User: What surface does this nanobody cover on its target, a DUF2384 domain-containing protein from Actinomycetota?

Target sequence: MRSPSRAIDESTPTRTLPPDLNDPTTVARLSVEAVRLVDQIADAWRLTLDQRCSLLGGINPSTYTRRAKNPDVVRLSVDELTRASYLTGIYRALHTIYPDPVADDWMLIANRNPLFAGVTPYTHAARGGIIALADIRTLLDGYRGGR

Starting nanobody: EVQLLESGGGLVQAGDSLRLSCAASGRTSSIFVMGWFRQAPGKEREFVAAIVLNSGRTYYADSVKGRFTISRDNAKNTVYLQMNSLKPEDTAIYYCAADDDSTLIGLYNPDGYDYWGQGTQVTVSS

Here is the predicted structure of the unmutated complex.
Amino acid sequence: MRSPSRAIDESTPTRTLPPDLNDPTTVARLSVEAVRLVDQIADAWRLTLDQRCSLLGGINPSTYTRRAKNPDVVRLSVDELTRASYLTGIYRALHTIYPDPVADDWMLIANRNPLFAGVTPYTHAARGGIIALADIRTLLDGYRGGR
Amino acid sequence: EVQLLESGGGLVQAGDSLRLSCAASGRTSSIFVMGWFRQAPGKEREFVAAIVLNSGRTYYADSVKGRFTISRDNAKNTVYLQMNSLKPEDTAIYYCAADDDSTLIGLYNPDGYDYWGQGTQVTVSS
């Protein structure tokens, strides 16, 4: 399976303006991108269908499968787009910090950091929603800055 | 506080197999990861393999992938390195390493490990 890193090109220029989430055309474009990237990230992390659904806020497995098969018609909520944005950022941060095999395993390895307290970062994110995803991103940003 | 003792090194011929063991003692409940590094004369210590003890996830240097297998026996606080299809290029002192930090930063780098064994010599003749 090809790594999502090609779909998530870190060489892409930094965005200059925040997207207008009140614009339906912008939401449509971001939704398609988000569905594709999340599916590729979930593949790289080897998540089961149930794990993918829990990570995305408890969506129905049939909804996940339908979106992945036909992303062009998908319209995501601001909450769902926000989750996708965090997952993409976490994925990129992991592949900056770690060798690719470790980066793809990290979310599913039990972690002693007080943030996780012995559970996996995946479990923390699946239980804690967007706030937990933000906590994970902040933790990983600290690892990169601590170089 | 954590002591690591390697065993199983020796002189073998190319194509042979050898199994290294590393027994941990002391405050072993804190150990999160154990690994193997090797150092040939005049070269820097290089990563060979690592295992995350609670999950069993394993990682290998490209030069040994498919030939070497790291495994664990948590009840004995011991990890093993099964080395198959040995080559003269595998000749080195093999060091066991351990660390208690669950960040996994530097997993492939000697600097990522606080505890080290004394090393065991593996010599592979052609």

Reply: It covers a short helix, the loops on either side of it, and a patch near the target's C-terminus. All structures here are computed, and every verdict on binding comes from a prediction rather than a measurement.

Numbering runs sequentially along each chain, with no antibody scheme. At the start, CDR1 meets the target's loop at Ile109 and Arg112, CDR2 lies against its helix around Asp105, and CDR3 reaches its Tyr98, Val102, Asn111, Arg112 and Tyr143. Each trial makes one replacement in the template, meaning the best nanobody so far, and is compared with it.

User: What does F32Y in CDR1 do?

Reply: Predicted affinity stays about the same. Phe32 rests against the target's Ile109 and Arg112. Tyrosine keeps the Arg112 contact and hydrogen-bonds to the backbone of the target's Ala110, but lets go of Ile109. The gain and loss may cancel, and the template keeps Phe32.

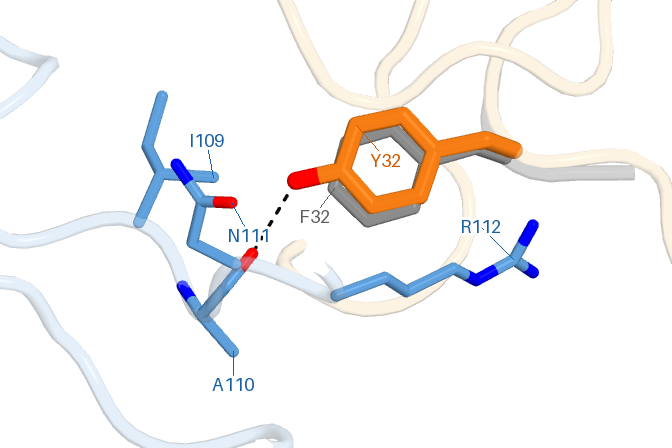
F32Y beside the target's Ile109, Ala110 and Arg112, with the old side chain gray, the new one orange and target residues blue. In every panel, a dashed line is a polar contact in that particular model; some don't hold up in repeat predictions, and the text doesn't count them.

User: And S30N, in the same loop?

Reply: Computed binding is essentially unchanged, so Ser30 stays. Both serine and asparagine hydrogen-bond to the target's Arg112 through their own backbone, which a different side chain need not disturb.

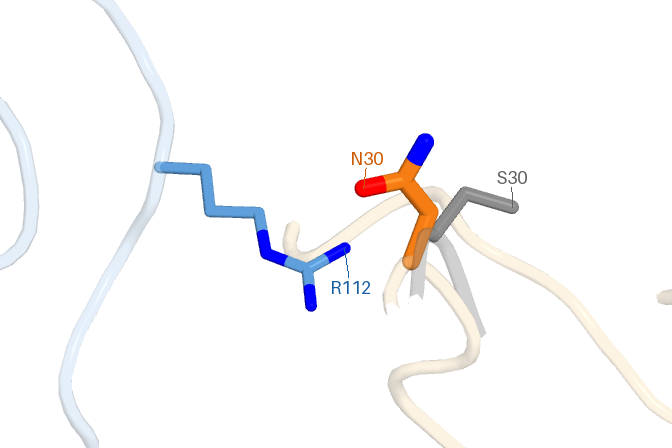
S30N with the target's Arg112.

User: How does S55A in CDR2 fare?

Reply: The modelled interface improves, and Ala55 enters the template. Serine and alanine both only graze the target's Ile109, so the contacts offer no clear explanation. Plausibly a methyl group suits that hydrophobic neighbour better than a hydroxyl does.

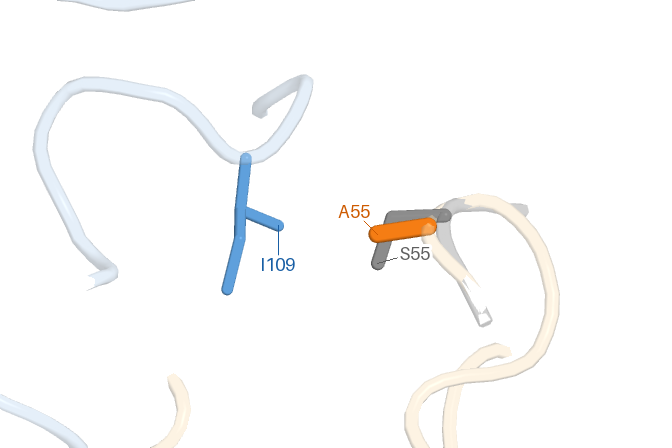
S55A with the target's Ile109.

User: What about Y59H, also in CDR2?

Reply: Predicted affinity decreases sharply, and the replacement is dropped. Tyr59 lies against Pro101, Val102 and Asp105 on the target's helix and hydrogen-bonds to Asp105. Histidine keeps all of this, and the binder's Val52 even gains contact with the target's Ile109. The contacts do not account for the loss, though a smaller, more polar ring may cover the helix less well.

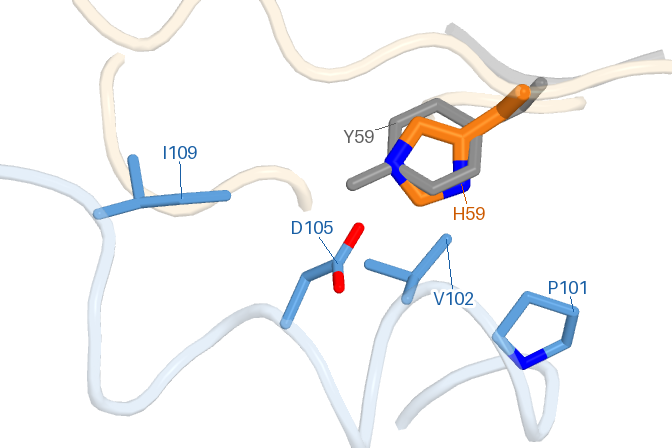
Y59H with the target's Pro101, Val102, Asp105 and Ile109.

User: What happens with T103S in CDR3?

Reply: Computed binding goes up, and Ser103 joins Ala55 in the template. Like threonine, serine touches the target's Tyr143 and hydrogen-bonds through its backbone to the target's Tyr98. With the contacts unchanged, the cause is uncertain. Shedding threonine's methyl group may let the loop settle more comfortably by these rings.

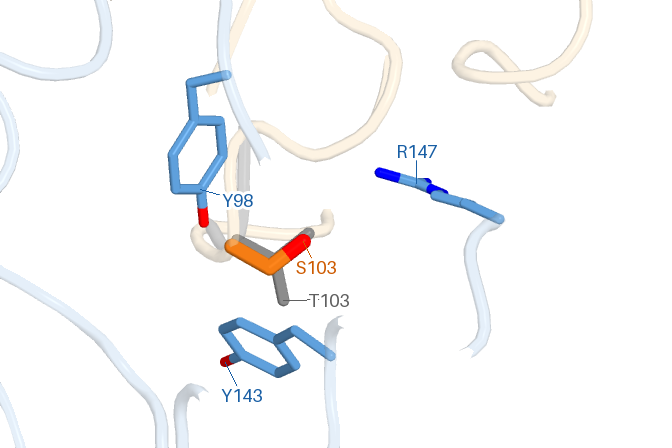
T103S with the target's Tyr98, Tyr143 and Arg147.

User: How does Y59H do on this template?

Reply: The modelled interface again deteriorates greatly, so Tyr59 stays. Histidine still touches the target's Pro101 and Val102 and hydrogen-bonds to Asp105, but no longer lies snugly against that aspartate. As before, the binder's Val52 picks up the target's Ile109. Keeping the hydrogen bond does not seem enough to stand in for tyrosine.

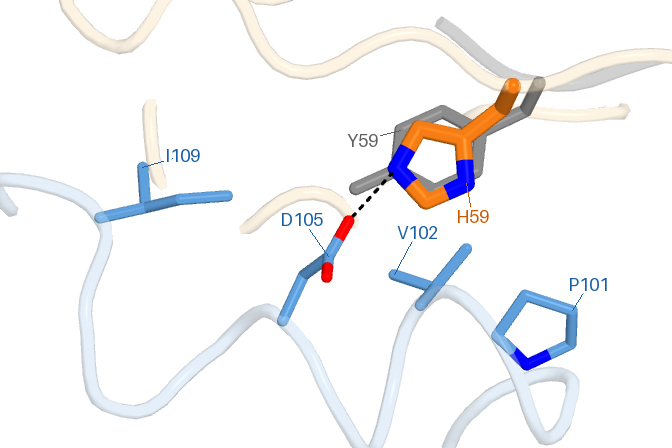
Y59H on the updated template, with the target's Pro101, Val102, Asp105 and Ile109.

User: What does G112P do, further along CDR3?

Reply: Predicted affinity holds about level, and the template keeps glycine. The backbone of the binder's Gly112 hydrogen-bonds to the target's Arg147, whereas proline makes no lasting contact. The binder's Leu107 also loses touch with the target's Val102. These contacts may be dispensable, or a stiffer loop may offset their loss.

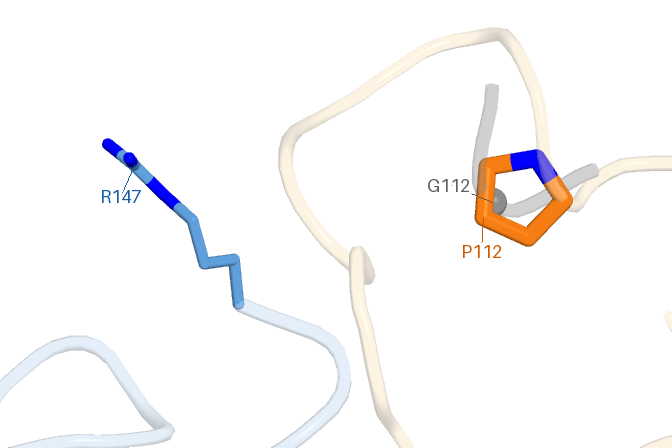
G112P with the target's Arg147.

User: And S102T in CDR3?

Reply: Predicted affinity is lower, so serine remains. The binder's Ser102 nestles against the target's Asn111 and Arg112, hydrogen-bonding to Asn111 and to the backbone of Arg112. Threonine does the same, leaving the decline unexplained by contacts. Its extra methyl, branching right next to the backbone, may fit awkwardly here.

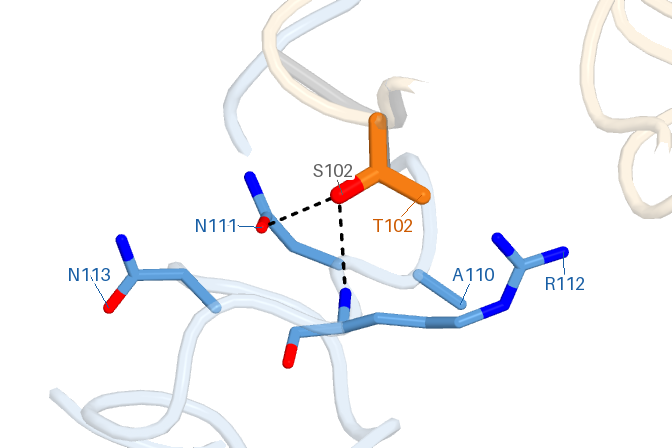
S102T with the target's loop from Ala110 to Asn113.

User: What about S102D?

Reply: Computed binding hardly moves. Aspartate gives up serine's contacts with the target's Asn111, but keeps the hydrogen bond to the Arg112 backbone and adds a salt bridge to that arginine. Elsewhere, the binder's Asn54 gains a hydrogen bond to the backbone of the target's Ala110, while the binder's Phe32 loses Arg112. It looks like an even trade, and Ser102 stays.

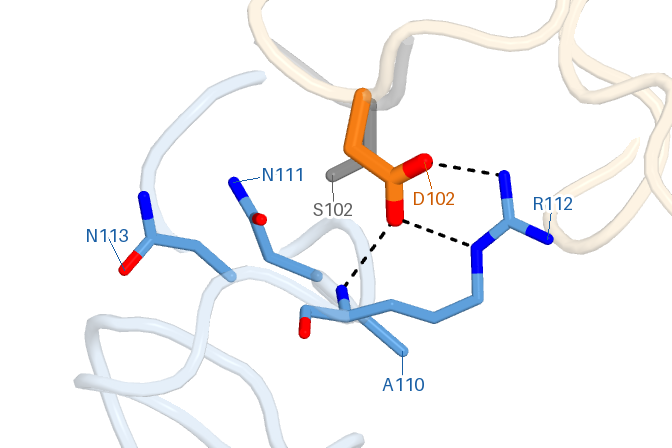
S102D with the target's Ala110, Asn111 and Arg112.

User: How does L104V in CDR3 turn out?

Reply: Computed binding goes down steeply, and the template keeps leucine. Leu104 presses against the target's Val102. With valine, the nanobody cannot be placed reliably on the target, so there are no new contacts to compare. Both residues are hydrophobic, which suggests that leucine's longer reach or its shape matters.

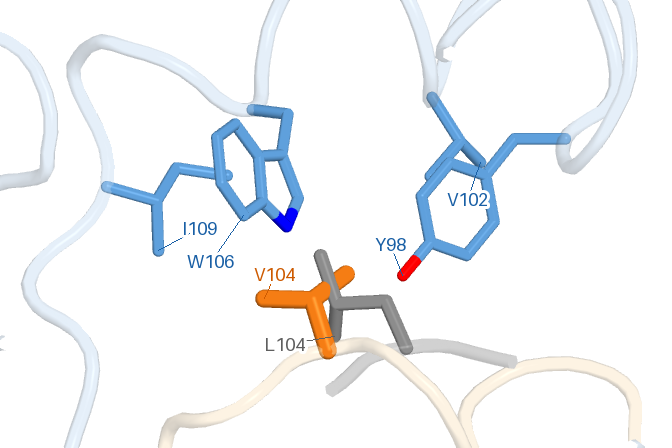
L104V with the target's Tyr98, Val102, Trp106 and Ile109.

User: What does S102R do?

Reply: The modelled interface deteriorates severely, and arginine is not kept. Serine's hydrogen bonds to the target's Asn111 and Arg112 give way to a complex too uncertain to interpret. A long, positive side chain probably both crowds this loop and repels Arg112.

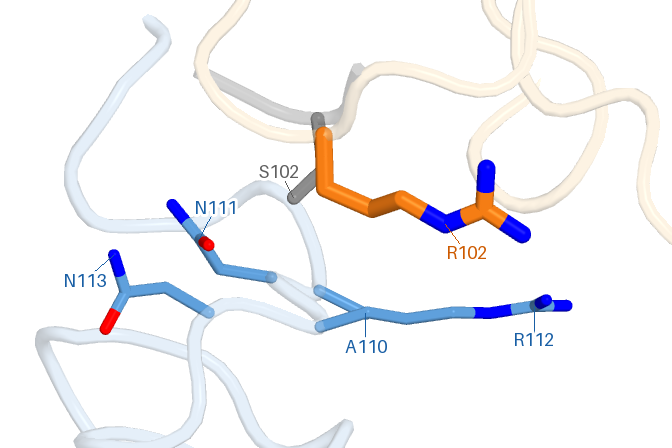
S102R with the target's Asn111, Arg112 and Asn113.

User: And D101P, next door in CDR3?

Reply: Predicted affinity is much lower, so Asp101 stays. In the template it forms a salt bridge with the target's Arg147, while proline holds no consistent contact.

Other binder residues shift too. Asp100 swaps its backbone hydrogen bond to the target's Arg112 for a salt bridge, and Leu107 leaves the target's Val102. The backbones of Ser29 and Ser102 gain hydrogen bonds to the target's Arg112 and Asn111, respectively. The lost charge, proline's constraint on the loop, or both could be responsible.

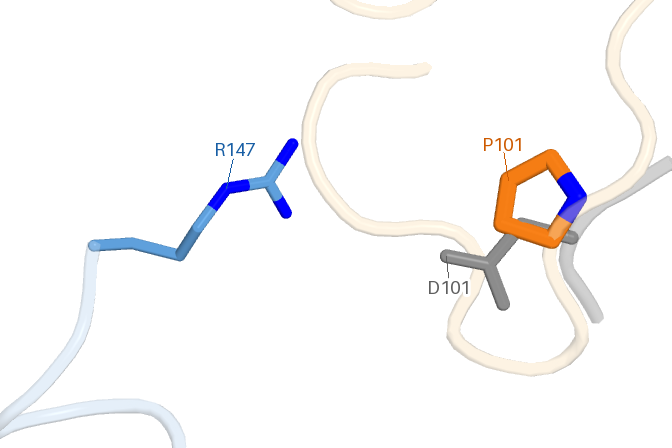
D101P with the target's Arg147.

User: Back in CDR1, what comes of S30Q?

Reply: The modelled interface is much as it was, and serine is retained. Glutamine makes the same backbone hydrogen bond to the target's Arg112 as serine and asparagine, so the choice among these polar side chains seems to matter little.

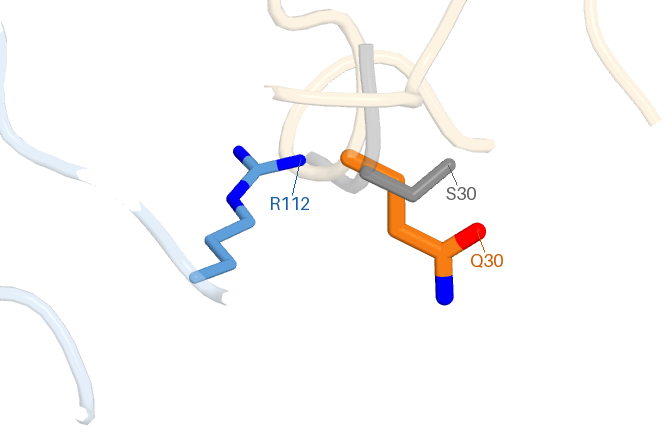
S30Q with the target's Arg112.

User: What about S29W beside it?

Reply: There is no real change in predicted affinity, and Ser29 stays. Serine only brushes the target's Arg112, and tryptophan does no more. At this edge of the interface, the large ring apparently finds nothing to rest on.

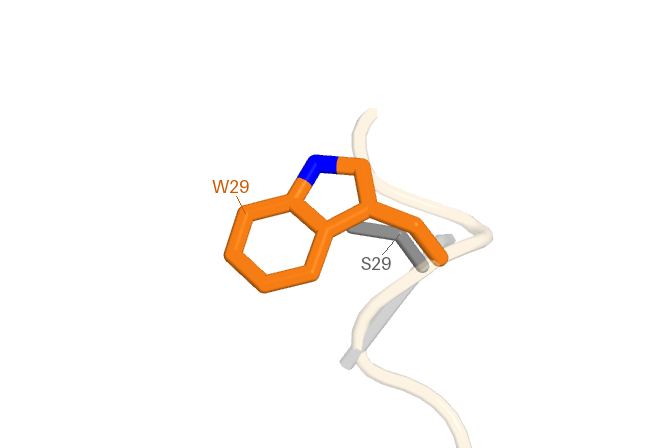
S29W, with no target residue near enough to draw.

User: And I31L in the same loop?

Reply: Computed binding remains about even, so the template keeps Ile31. Both isomers make only glancing contact with the target's Arg112. The binder's Leu107 loses its contact with the target's Val102, again without an evident cost.

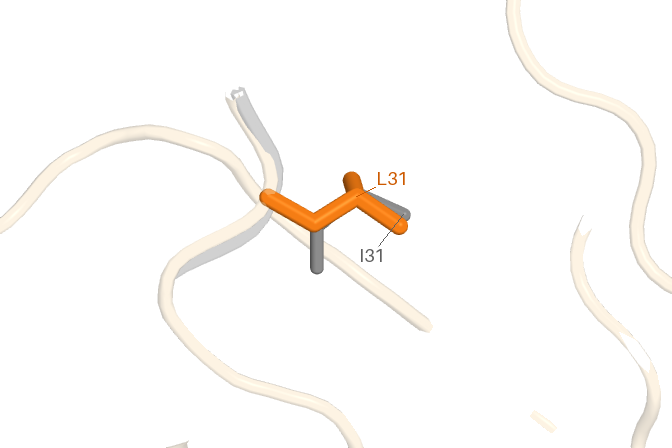
I31L, with no target residue close enough to show.

User: What does Y59A in CDR2 do?

Reply: Predicted affinity decreases dramatically, and alanine is discarded. It has neither the ring that covers the target's Pro101 and Val102 nor the hydroxyl that bonds to Asp105. No trustworthy binding arrangement emerges, consistent with tyrosine serving as an anchor.

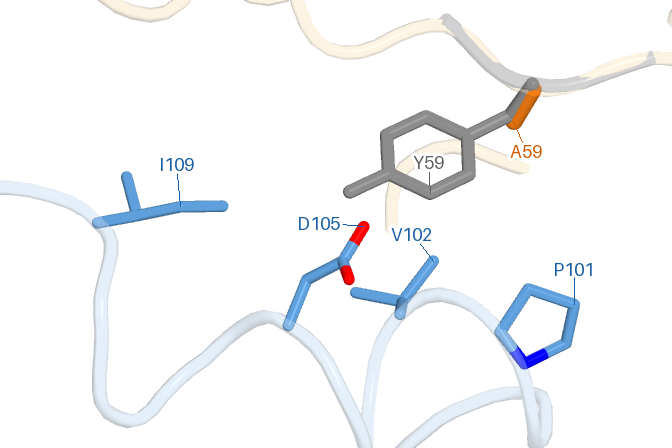
Y59A laid onto the earlier design's pose, with the target's Pro101, Val102, Asp105 and Ile109.

User: And Y59P?

Reply: Computed binding goes down a long way, and Tyr59 remains. Proline cannot reproduce tyrosine's broad contact with the target's helix or its hydrogen bond to Asp105, and the nanobody's placement is unreliable. Proline may also strain the backbone, but the histidine and alanine results suggest that losing tyrosine is reason enough.

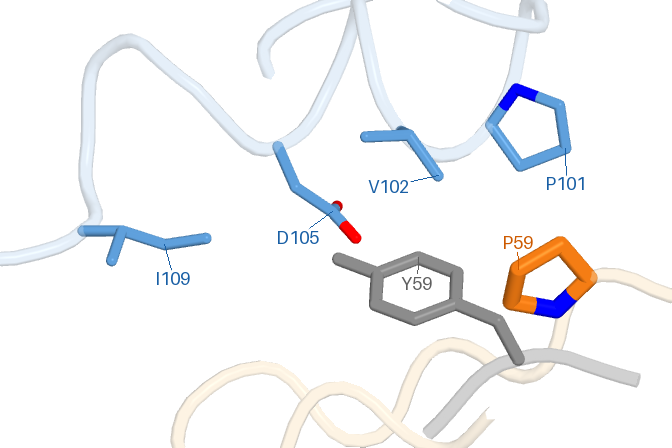
Y59P with the target's Pro101, Val102, Asp105 and Ile109.

User: How does S102Y in CDR3 fare?

Reply: The modelled interface deteriorates, so the template keeps serine. Tyrosine leans on the target's Arg112 and Asn113 but loses serine's hydrogen bonds to Asn111 and the Arg112 backbone. The binder's Asp100 also loses its backbone hydrogen bond to that arginine. The ring seems too bulky for the close polar fit that serine achieves.

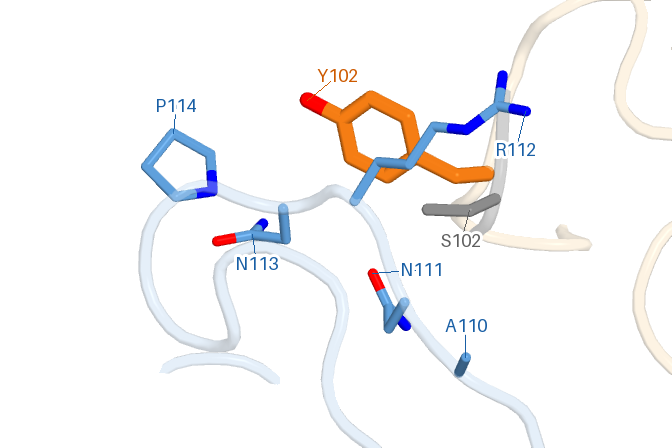
S102Y with the target's Asn111, Arg112 and Asn113.

User: Which design is best overall?

Reply: The one carrying S55A and T103S. Its predicted affinity is far higher than that of the starting nanobody, and its interface is modelled with confidence.

Final nanobody: EVQLLESGGGLVQAGDSLRLSCAASGRTSSIFVMGWFRQAPGKEREFVAAIVLNAGRTYYADSVKGRFTISRDNAKNTVYLQMNSLKPEDTAIYYCAADDDSSLIGLYNPDGYDYWGQGTQVTVSS

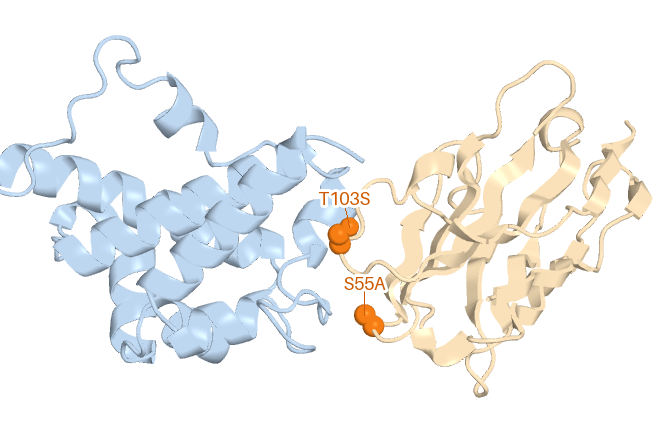
The whole final complex, with the target pale blue, the binder pale orange and the side chains that differ from the start as orange spheres.

User: So what does this target want from a binder?

Reply: On the target's helix, the predictions favor tyrosine at binder position 59, covering Pro101 and Val102 and hydrogen-bonding to Asp105, and leucine at binder position 104, against Val102. The binder's Arg57 forms a salt bridge with the target's Asp105, and its Ile105 and Tyr108 add hydrophobic contact, though no trial tests these residues.

At the target's Asn111 and Arg112, the predictions favor a small hydrogen-bonding side chain at binder position 102: serine, or aspartate about equally. Facing the target's Arg147, they favor keeping the binder's Asp101, although only proline is compared with it. They also prefer small residues at two binder positions, alanine at 55 beside the target's Ile109 and serine at 103 beside its Tyr143. Binder positions 29 to 32 and 112 tolerate the replacements tried, without a computed gain.

In the binder, the predictions argue against histidine, alanine or proline at 59, valine at 104, proline at 101, and threonine, tyrosine or especially arginine at 102.